# A nanobody against a DUF4440 domain-containing protein

The target is a DUF4440 domain-containing protein from Actinomycetes.

Target sequence: MPGTDHGIVRDVLDEWKAGIDAHDPARVAAVFTDDAVFQGLHPYTVGRDGVFAYYDGQPQGLTVTYRVEEVRRPADGVLLGYGRADFTRADGTMIPLMLGVVVIHTGDGWRIQQYQVSAVPS

Starting nanobody, numbered sequentially along the chain: EVQLQASGGGLVQAGGSLRLSCAASGSDFSILHMAWYRQSPGKERELVAKSTALGTEYADSVKGRFTISNDAAKNTVDLQMNSLKPEDTAVYYCNAVVPDRSGRRIRFLNVWGQGTQVTVSS

Backbone model:
Amino acid sequence: MPGTDHGIVRDVLDEWKAGIDAHDPARVAAVFTDDAVFQGLHPYTVGRDGVFAYYDGQPQGLTVTYRVEEVRRPADGVLLGYGRADFTRADGTMIPLMLGVVVIHTGDGWRIQQYQVSAVPS
Amino acid sequence: EVQLQASGGGLVQAGGSLRLSCAASGSDFSILHMAWYRQSPGKERELVAKSTALGTEYADSVKGRFTISNDAAKNTVDLQMNSLKPEDTAVYYCNAVVPDRSGRRIRFLNVWGQGTQVTVSS
């Protein structure tokens, strides 16, 4: 079932990407649980409001690509995803990051409960 | 509590330059982003420039003339204003978005500095 687990993580990250590419921070925040621990390139927050504020504050024209490298299923309804997230600014410059997520099955579908990035050393 | 101190305003002839500076101080803070806004008499406060970890954003009316820069070590954000026009006359406010860690939900708060007057004579 590795393809199914990878598919779930990709479906969640596709919705996250779609919100970012459209500069729709409400859409991005909806991918997360209401208690999600979120750490972008700034101090961590807890809850959807922090996710909203982070992406609402980003410049127009920001886009992201990602690649899922590893998926683990430590328990039923819990997936770990790990890979790359490359953010591209409107001027074409890129910010490469490593991304780790915990995705959980809720009554309303799969949602991110923990999100953390780190810089890729040069 | 985070406090913002803005400085550098004044009177300048059209075509001239000014540099605004905003310093953040206070205990145990991290800043999501910092920005400069301005307000002319009878008009709404408008974004001039914003600096985030993922890039910068400028109002269309100032692109190519104004440059925002920050010094994370000193928690300052500067606005270099070149080729000033009478239309740039306004009170300029610096803004920082910071986490409020006083509750279990970690939210963001807007902090505003005192305004500094910029007057551009023709």

All structures and binding outcomes here are computed predictions, with no measured affinity behind them.

## CDR1 and CDR2 beside the target's loops

The first variant combines S30T in CDR1 with A53P in CDR2, and is a poorer predicted binder than the starting design, our initial baseline. Binder S30 rests on target P43, while binder A53 lies against target L41 and H42 and hydrogen-bonds to H42 through its backbone. The variant cannot be placed reliably. Proline has no amide hydrogen and restricts the backbone, which might disturb that bond, but S30T could also contribute.

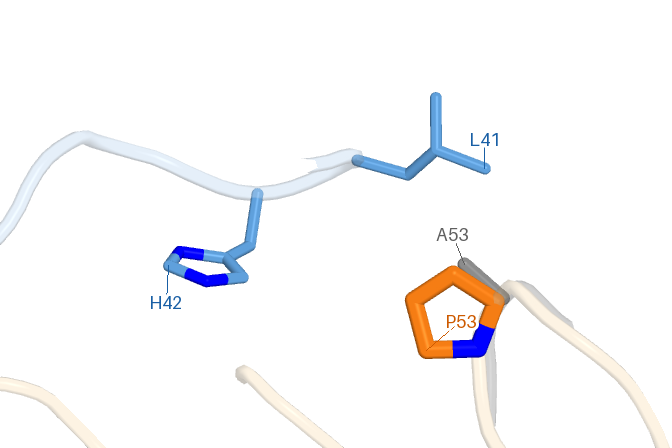
A53P near target L41 and H42, with the old side chain in gray, the new one in orange and target residues in blue. Throughout, dashed lines are the polar contacts of just the one model drawn; the description keeps to bonds found in a majority of the models.

Pairing S30T with G55S also gives a poorer predicted binder. Binder G55, in CDR2, only grazes target P59 and R89, and again no trustworthy pose emerges. The loop may need glycine's flexibility, although the shared S30T is an equally plausible cause.

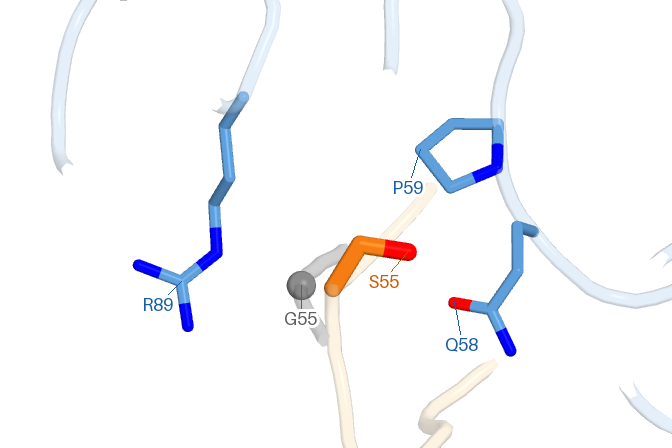
G55S near target Q58, P59 and R89.

## CDR3 along the target's Y44 loop

D100E yields a better predicted binder and becomes the baseline. Neither side chain at this CDR3 position touches the target consistently, so the effect appears indirect. Binder R107 gains a salt bridge to target D49, while binder R101 loses its packing and hydrogen bond with target Y44, and binder R105 loses its bond to the backbone of target D34. The longer acid may shift how the loop settles.

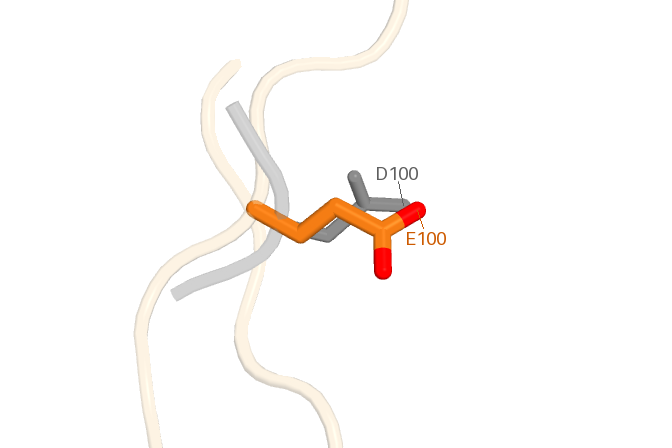
D100E, with no target residue close enough to be drawn.

With G55N and P99F, the nanobody is a far poorer predicted binder. Binder P99 lies against target P43 in the baseline, and the variant has no dependable pose. Phenylalanine adds bulk and removes proline's constraint on CDR3, but asparagine at 55 could be unsettling CDR2 at the same time.

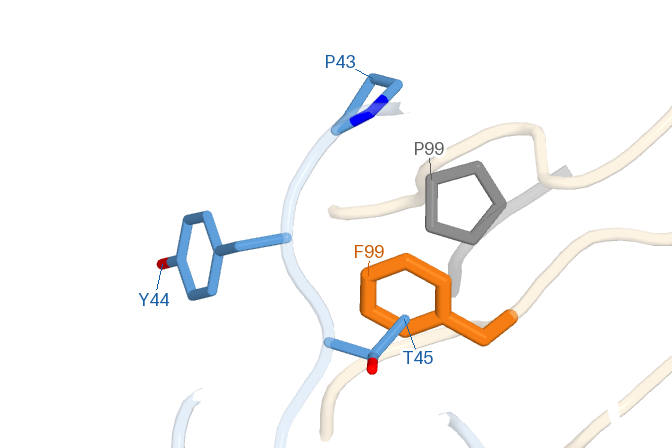
P99F near target P43, Y44 and T45.

R101F alone makes a far poorer predicted binder. Binder R101 now only brushes target Y44, yet replacing it leaves the complex without a credible arrangement. So faint a contact does not explain the loss. The arginine's charge or hydrogen bonding may help organize CDR3.

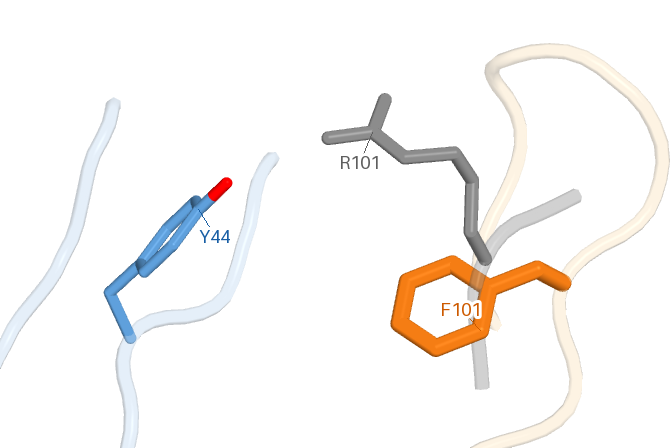
R101F beside target Y44.

Combining R101F with F108V likewise produces a far poorer predicted binder, with no reliable placement. Binder F108 covers target T45 and the helix residues G50 and A53, a patch too wide for valine to span. Since R101F is damaging by itself, this says little about valine except that it offers no rescue.

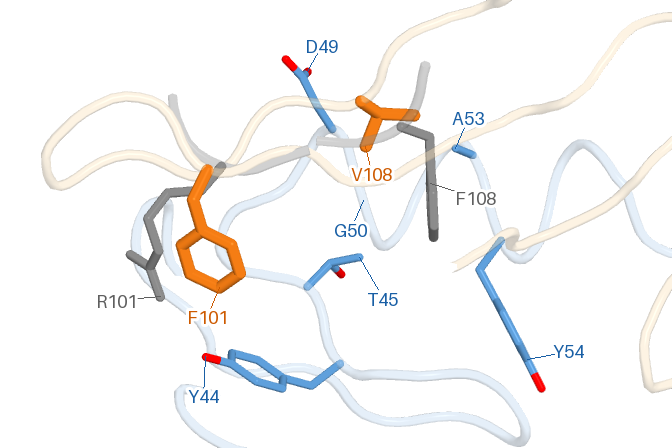
F108V and R101F near target Y44, T45, D49, G50, A53 and Y54.

## The target's helix and the loop that follows it

When F108V comes with E57D instead, the result is a better predicted binder, and both mutations join the baseline. Binder E57, in CDR2, barely reaches target Q58 and P59. The shorter D57 sits against target P59 and Q60 and hydrogen-bonds to the Q60 backbone, so it seems to place its carboxylate more usefully. Binder V108 retains only target A53. Elsewhere, binder K50 meets target G57, binder R105 regains the backbone of target D34, and binder L32 leaves target Y54. The aspartate is an attractive explanation, though its effect is not isolated.

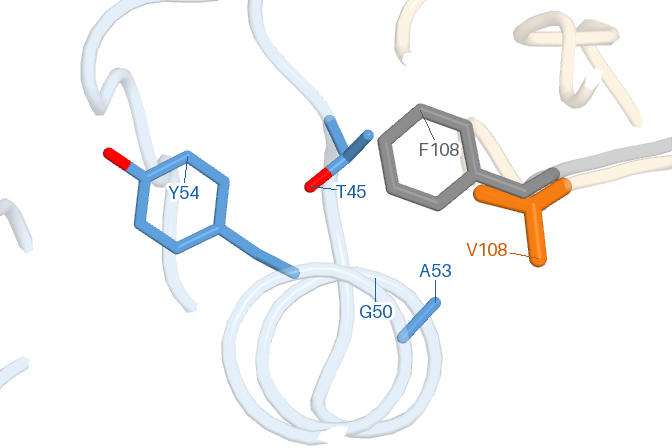
F108V near target T45, G50, A53 and Y54.

L32Q with R101M is a far poorer predicted binder. Binder L32 lies against target H42 and bonds to it through its backbone, and the variant yields no convincing pose. Glutamine makes that contact polar, while methionine keeps much of arginine's length without its charge. Either could matter, and the result fits the earlier sensitivity of position 101.

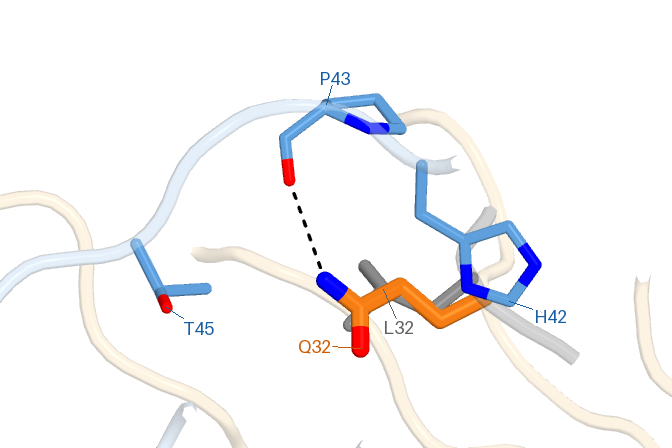
L32Q near target H42, P43 and T45.

H33L and G55Q together also make a far poorer predicted binder. Binder H33, in CDR1, lightly touches target H42, A53, Y54 and G57, and the variant's placement is uncertain. Leucine removes a ring capable of hydrogen bonding, and glutamine puts a long side chain where CDR2 had none. The weak original contacts cannot tell us which matters more.

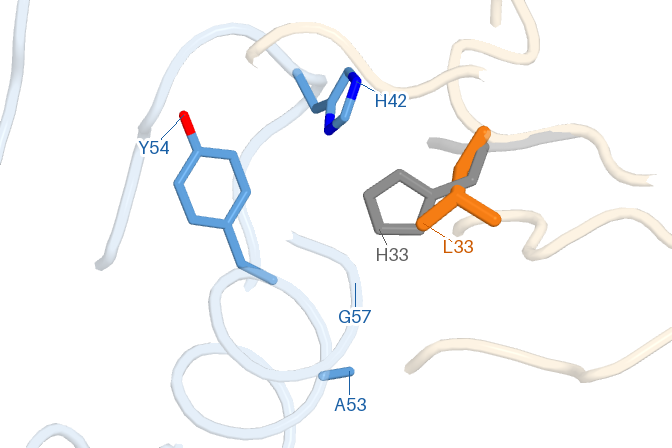
H33L near target H42, A53, Y54 and G57, with the variant laid onto the earlier design's pose.

## The pocket by target L62, F87 and I95

A variant carrying L54F and R107Y is a poorer predicted binder. Binder L54, in CDR2, sits in a largely hydrophobic pocket formed by target Y54, Q58, P59, L62, F87 and I95, with its backbone bonded to target R89. Phenylalanine keeps those neighbors and adds target L41, but loses the R89 bond. Tyrosine at binder 107 cannot maintain the salt bridge to target D49, and only skims D49 and V46. Binder K50 also leaves target G57. The extra packing may not repay the lost polar interactions.

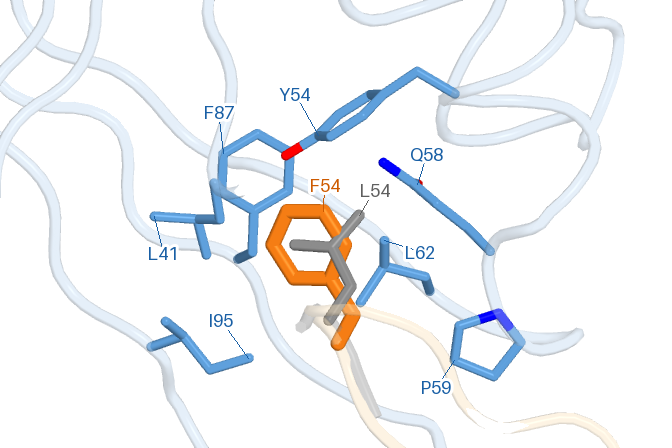
L54F among target L41, Y54, Q58, P59, L62, F87 and I95.

The pair L54Y and R105E gives a far poorer predicted binder, which cannot be positioned with confidence. Tyrosine brings both bulk and a hydroxyl to the pocket, where burying a polar group could be costly. Glutamate reverses the charge of binder R105, which forms a salt bridge with target D34, so repulsion is another possible cause.

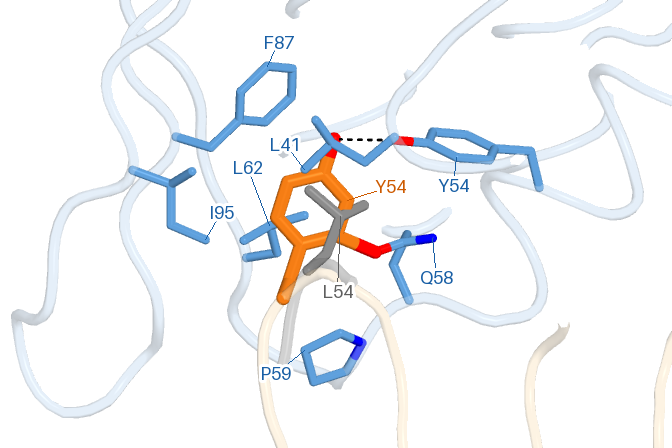
L54Y among target L41, Y54, Q58, P59, L62, F87 and I95.

L54F with V108F comes out as a poorer predicted binder. This time binder F54 reaches target L41 and keeps the R89 bond. The restored F108 spreads over target T45, G50, A53 and Y54, and binder L32 regains target Y54. However, hydrogen bonds from binder A53 to target H42 and from binder D57 to target Q60 disappear, as does the contact of binder K50 with target G57. The larger rings may buy packing at the expense of CDR2's fit.

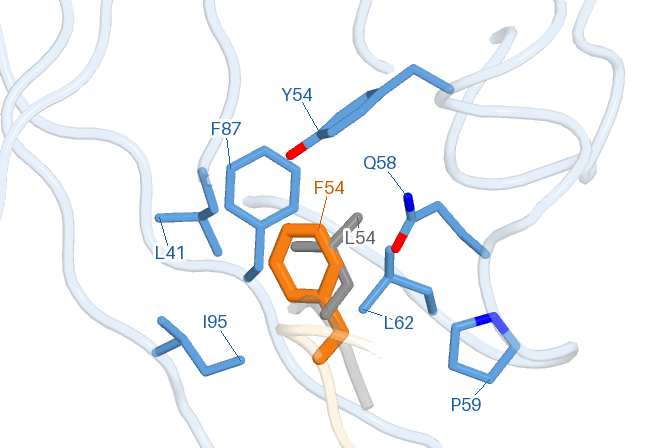
L54F in the pocket of target L41, Y54, Q58, P59, L62, F87 and I95.

## Around target H42 and D34

T52G and R105H make a better predicted binder, and both are carried forward. Binder T52 only grazes target H42, G57 and P59, and glycine stays lightly in touch with H42 and G57. Next door, binder A53 gains packing against target Y54, perhaps because CDR2 has more room. Binder H105 keeps the hydrogen bond to the backbone of target D34 but gives up the salt bridge, which therefore looks dispensable here.

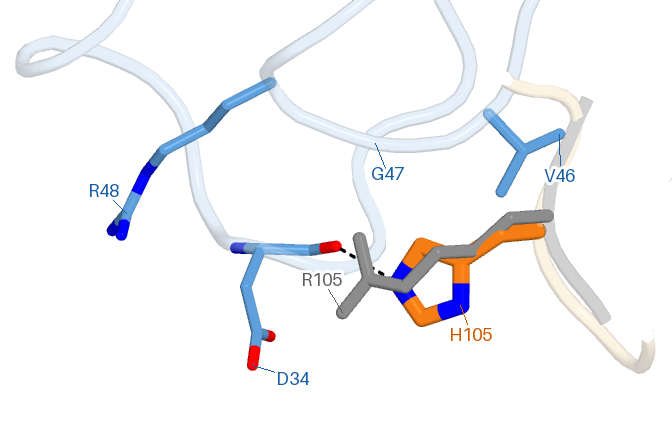
R105H near target D34, V46, G47 and R48.

Introducing L32F with R101G leaves a poorer predicted binder. Binder F32 extends from target H42 to T45, G50, A53 and Y54, but loses its backbone bond to H42. Binder G101 has no consistent contact, binder H105 loses its bond to target D34, and binder I106 loses both packing and backbone pairing with target V46. This suggests a loosened CDR3, although the ring at 32 could be responsible as well as the missing arginine.

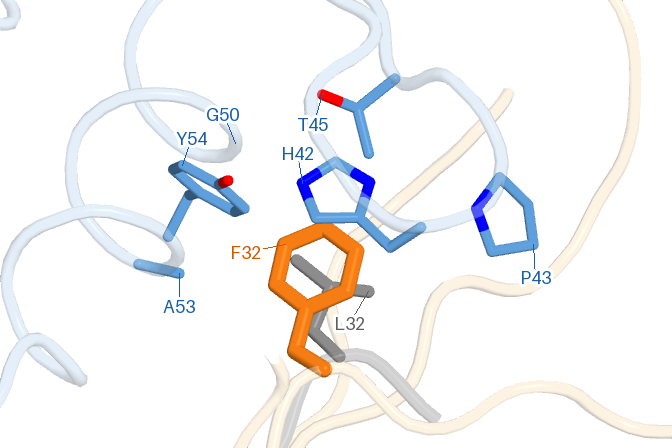
L32F near target H42, P43, T45, G50, A53 and Y54.

## From target P43 to the start of the helix

P99V with I106Q is a better predicted binder and becomes the baseline. Binder V99 settles against target T45, which proline only brushed. Binder I106 lies along target Y44, T45 and V46, pairing backbones with V46. Glutamine keeps the T45 and V46 packing and offers a side-chain hydrogen bond to the V46 backbone, chemistry that suits an exposed loop edge. Binder R101 regains its bond to the target Y44 backbone, binder L54 reaches target Y55, and binder L32 trades target H42 packing for A53. Binder H105 loses its bond to target D34, and binder V108 leaves target A53. With so much rearrangement, neither mutation can take sole credit.

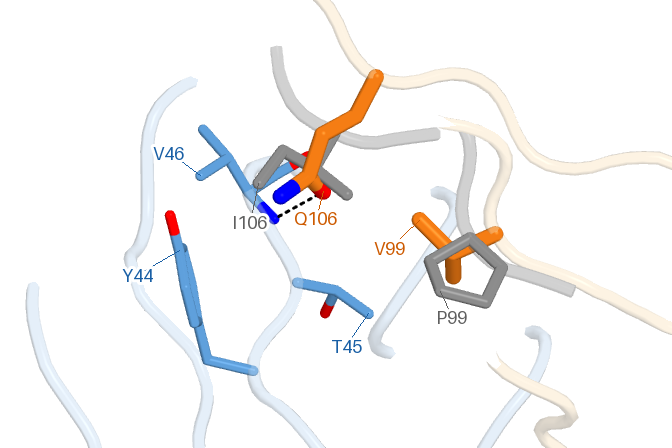
I106Q and P99V beside target Y44, T45 and V46.

D28I and V108I give a better predicted binder, and both are kept. Binder V108 now rests on target D49, and the slightly larger isoleucine also reaches G50, where the absence of a side chain allows close approach to the helix. Binder position 28, in CDR1, makes no consistent contact before or after. Its neighbor F29, however, now lies against target P43 and Y44, and binder R101 also gains packing on Y44. Removing the aspartate may reposition CDR1, though the two mutations are not separated.

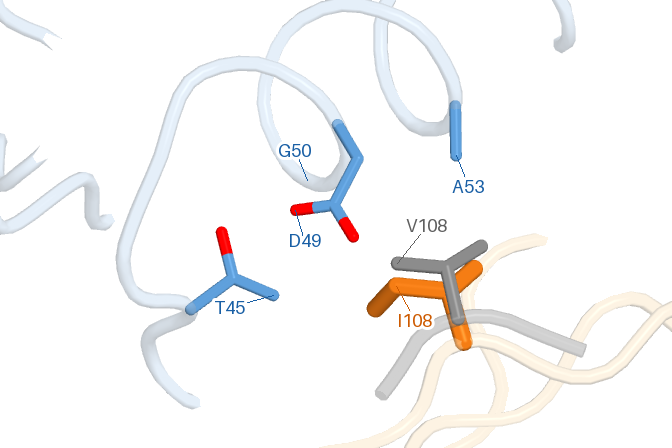
V108I near target T45, D49, G50 and A53.

## The resulting interface

This last variant is the best overall, a far better predicted binder than the start, with a confidently modelled interface. It carries D28I, T52G, E57D, P99V, D100E, R105H, I106Q and F108I.

Final nanobody: EVQLQASGGGLVQAGGSLRLSCAASGSIFSILHMAWYRQSPGKERELVAKSGALGTDYADSVKGRFTISNDAAKNTVDLQMNSLKPEDTAVYYCNAVVVERSGRHQRILNVWGQGTQVTVSS

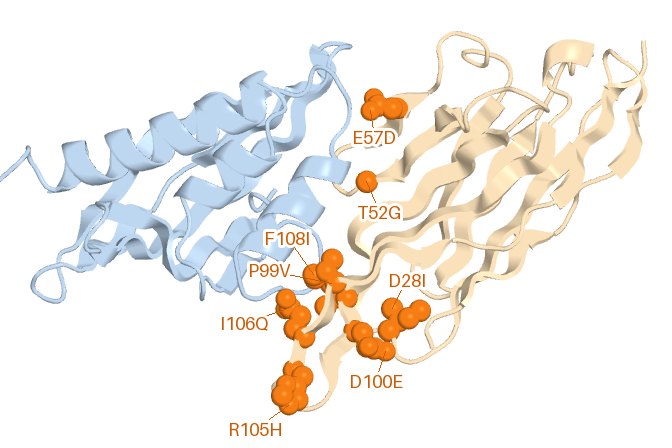
The whole final complex, with the target in pale blue, the binder in pale orange and side chains that differ from the start as orange spheres.

Along the target's H42–V46 loop, the predictions favor close packing mixed with polar contacts. Binder F29 and S30 cover target P43, L32 meets target H42 and A53, and a compact V99 fits target T45. Binder R101 lies against target Y44 and hydrogen-bonds to it, while Q106 supplies a polar partner for the target V46 backbone.

On the helix, they favor a medium aliphatic side chain at binder 108, over target D49 and G50. Binder H33 and K50 provide hydrogen bonds to the backbones of target A53 and D56, respectively. In CDR2, they favor glycine at 52, a small A53 against target L41 and Y54, leucine at 54 against target L62 and F87 with its backbone bonded to R89, and a short acid at 57 for the target Q60 backbone. Glutamate is preferred to aspartate at binder 100 despite making no steady contact.

The clearest mutation to avoid is R101F, and every variant lacking that arginine is a poorer predicted binder. Aromatics at binder 32, 54 or 99, any replacement of G55, and an acid facing target D34 also appear only in poorer predicted binders, though always alongside another mutation. Overall, the predictions favor modestly sized side chains that preserve hydrogen bonds to the target over large rings that simply touch more of it.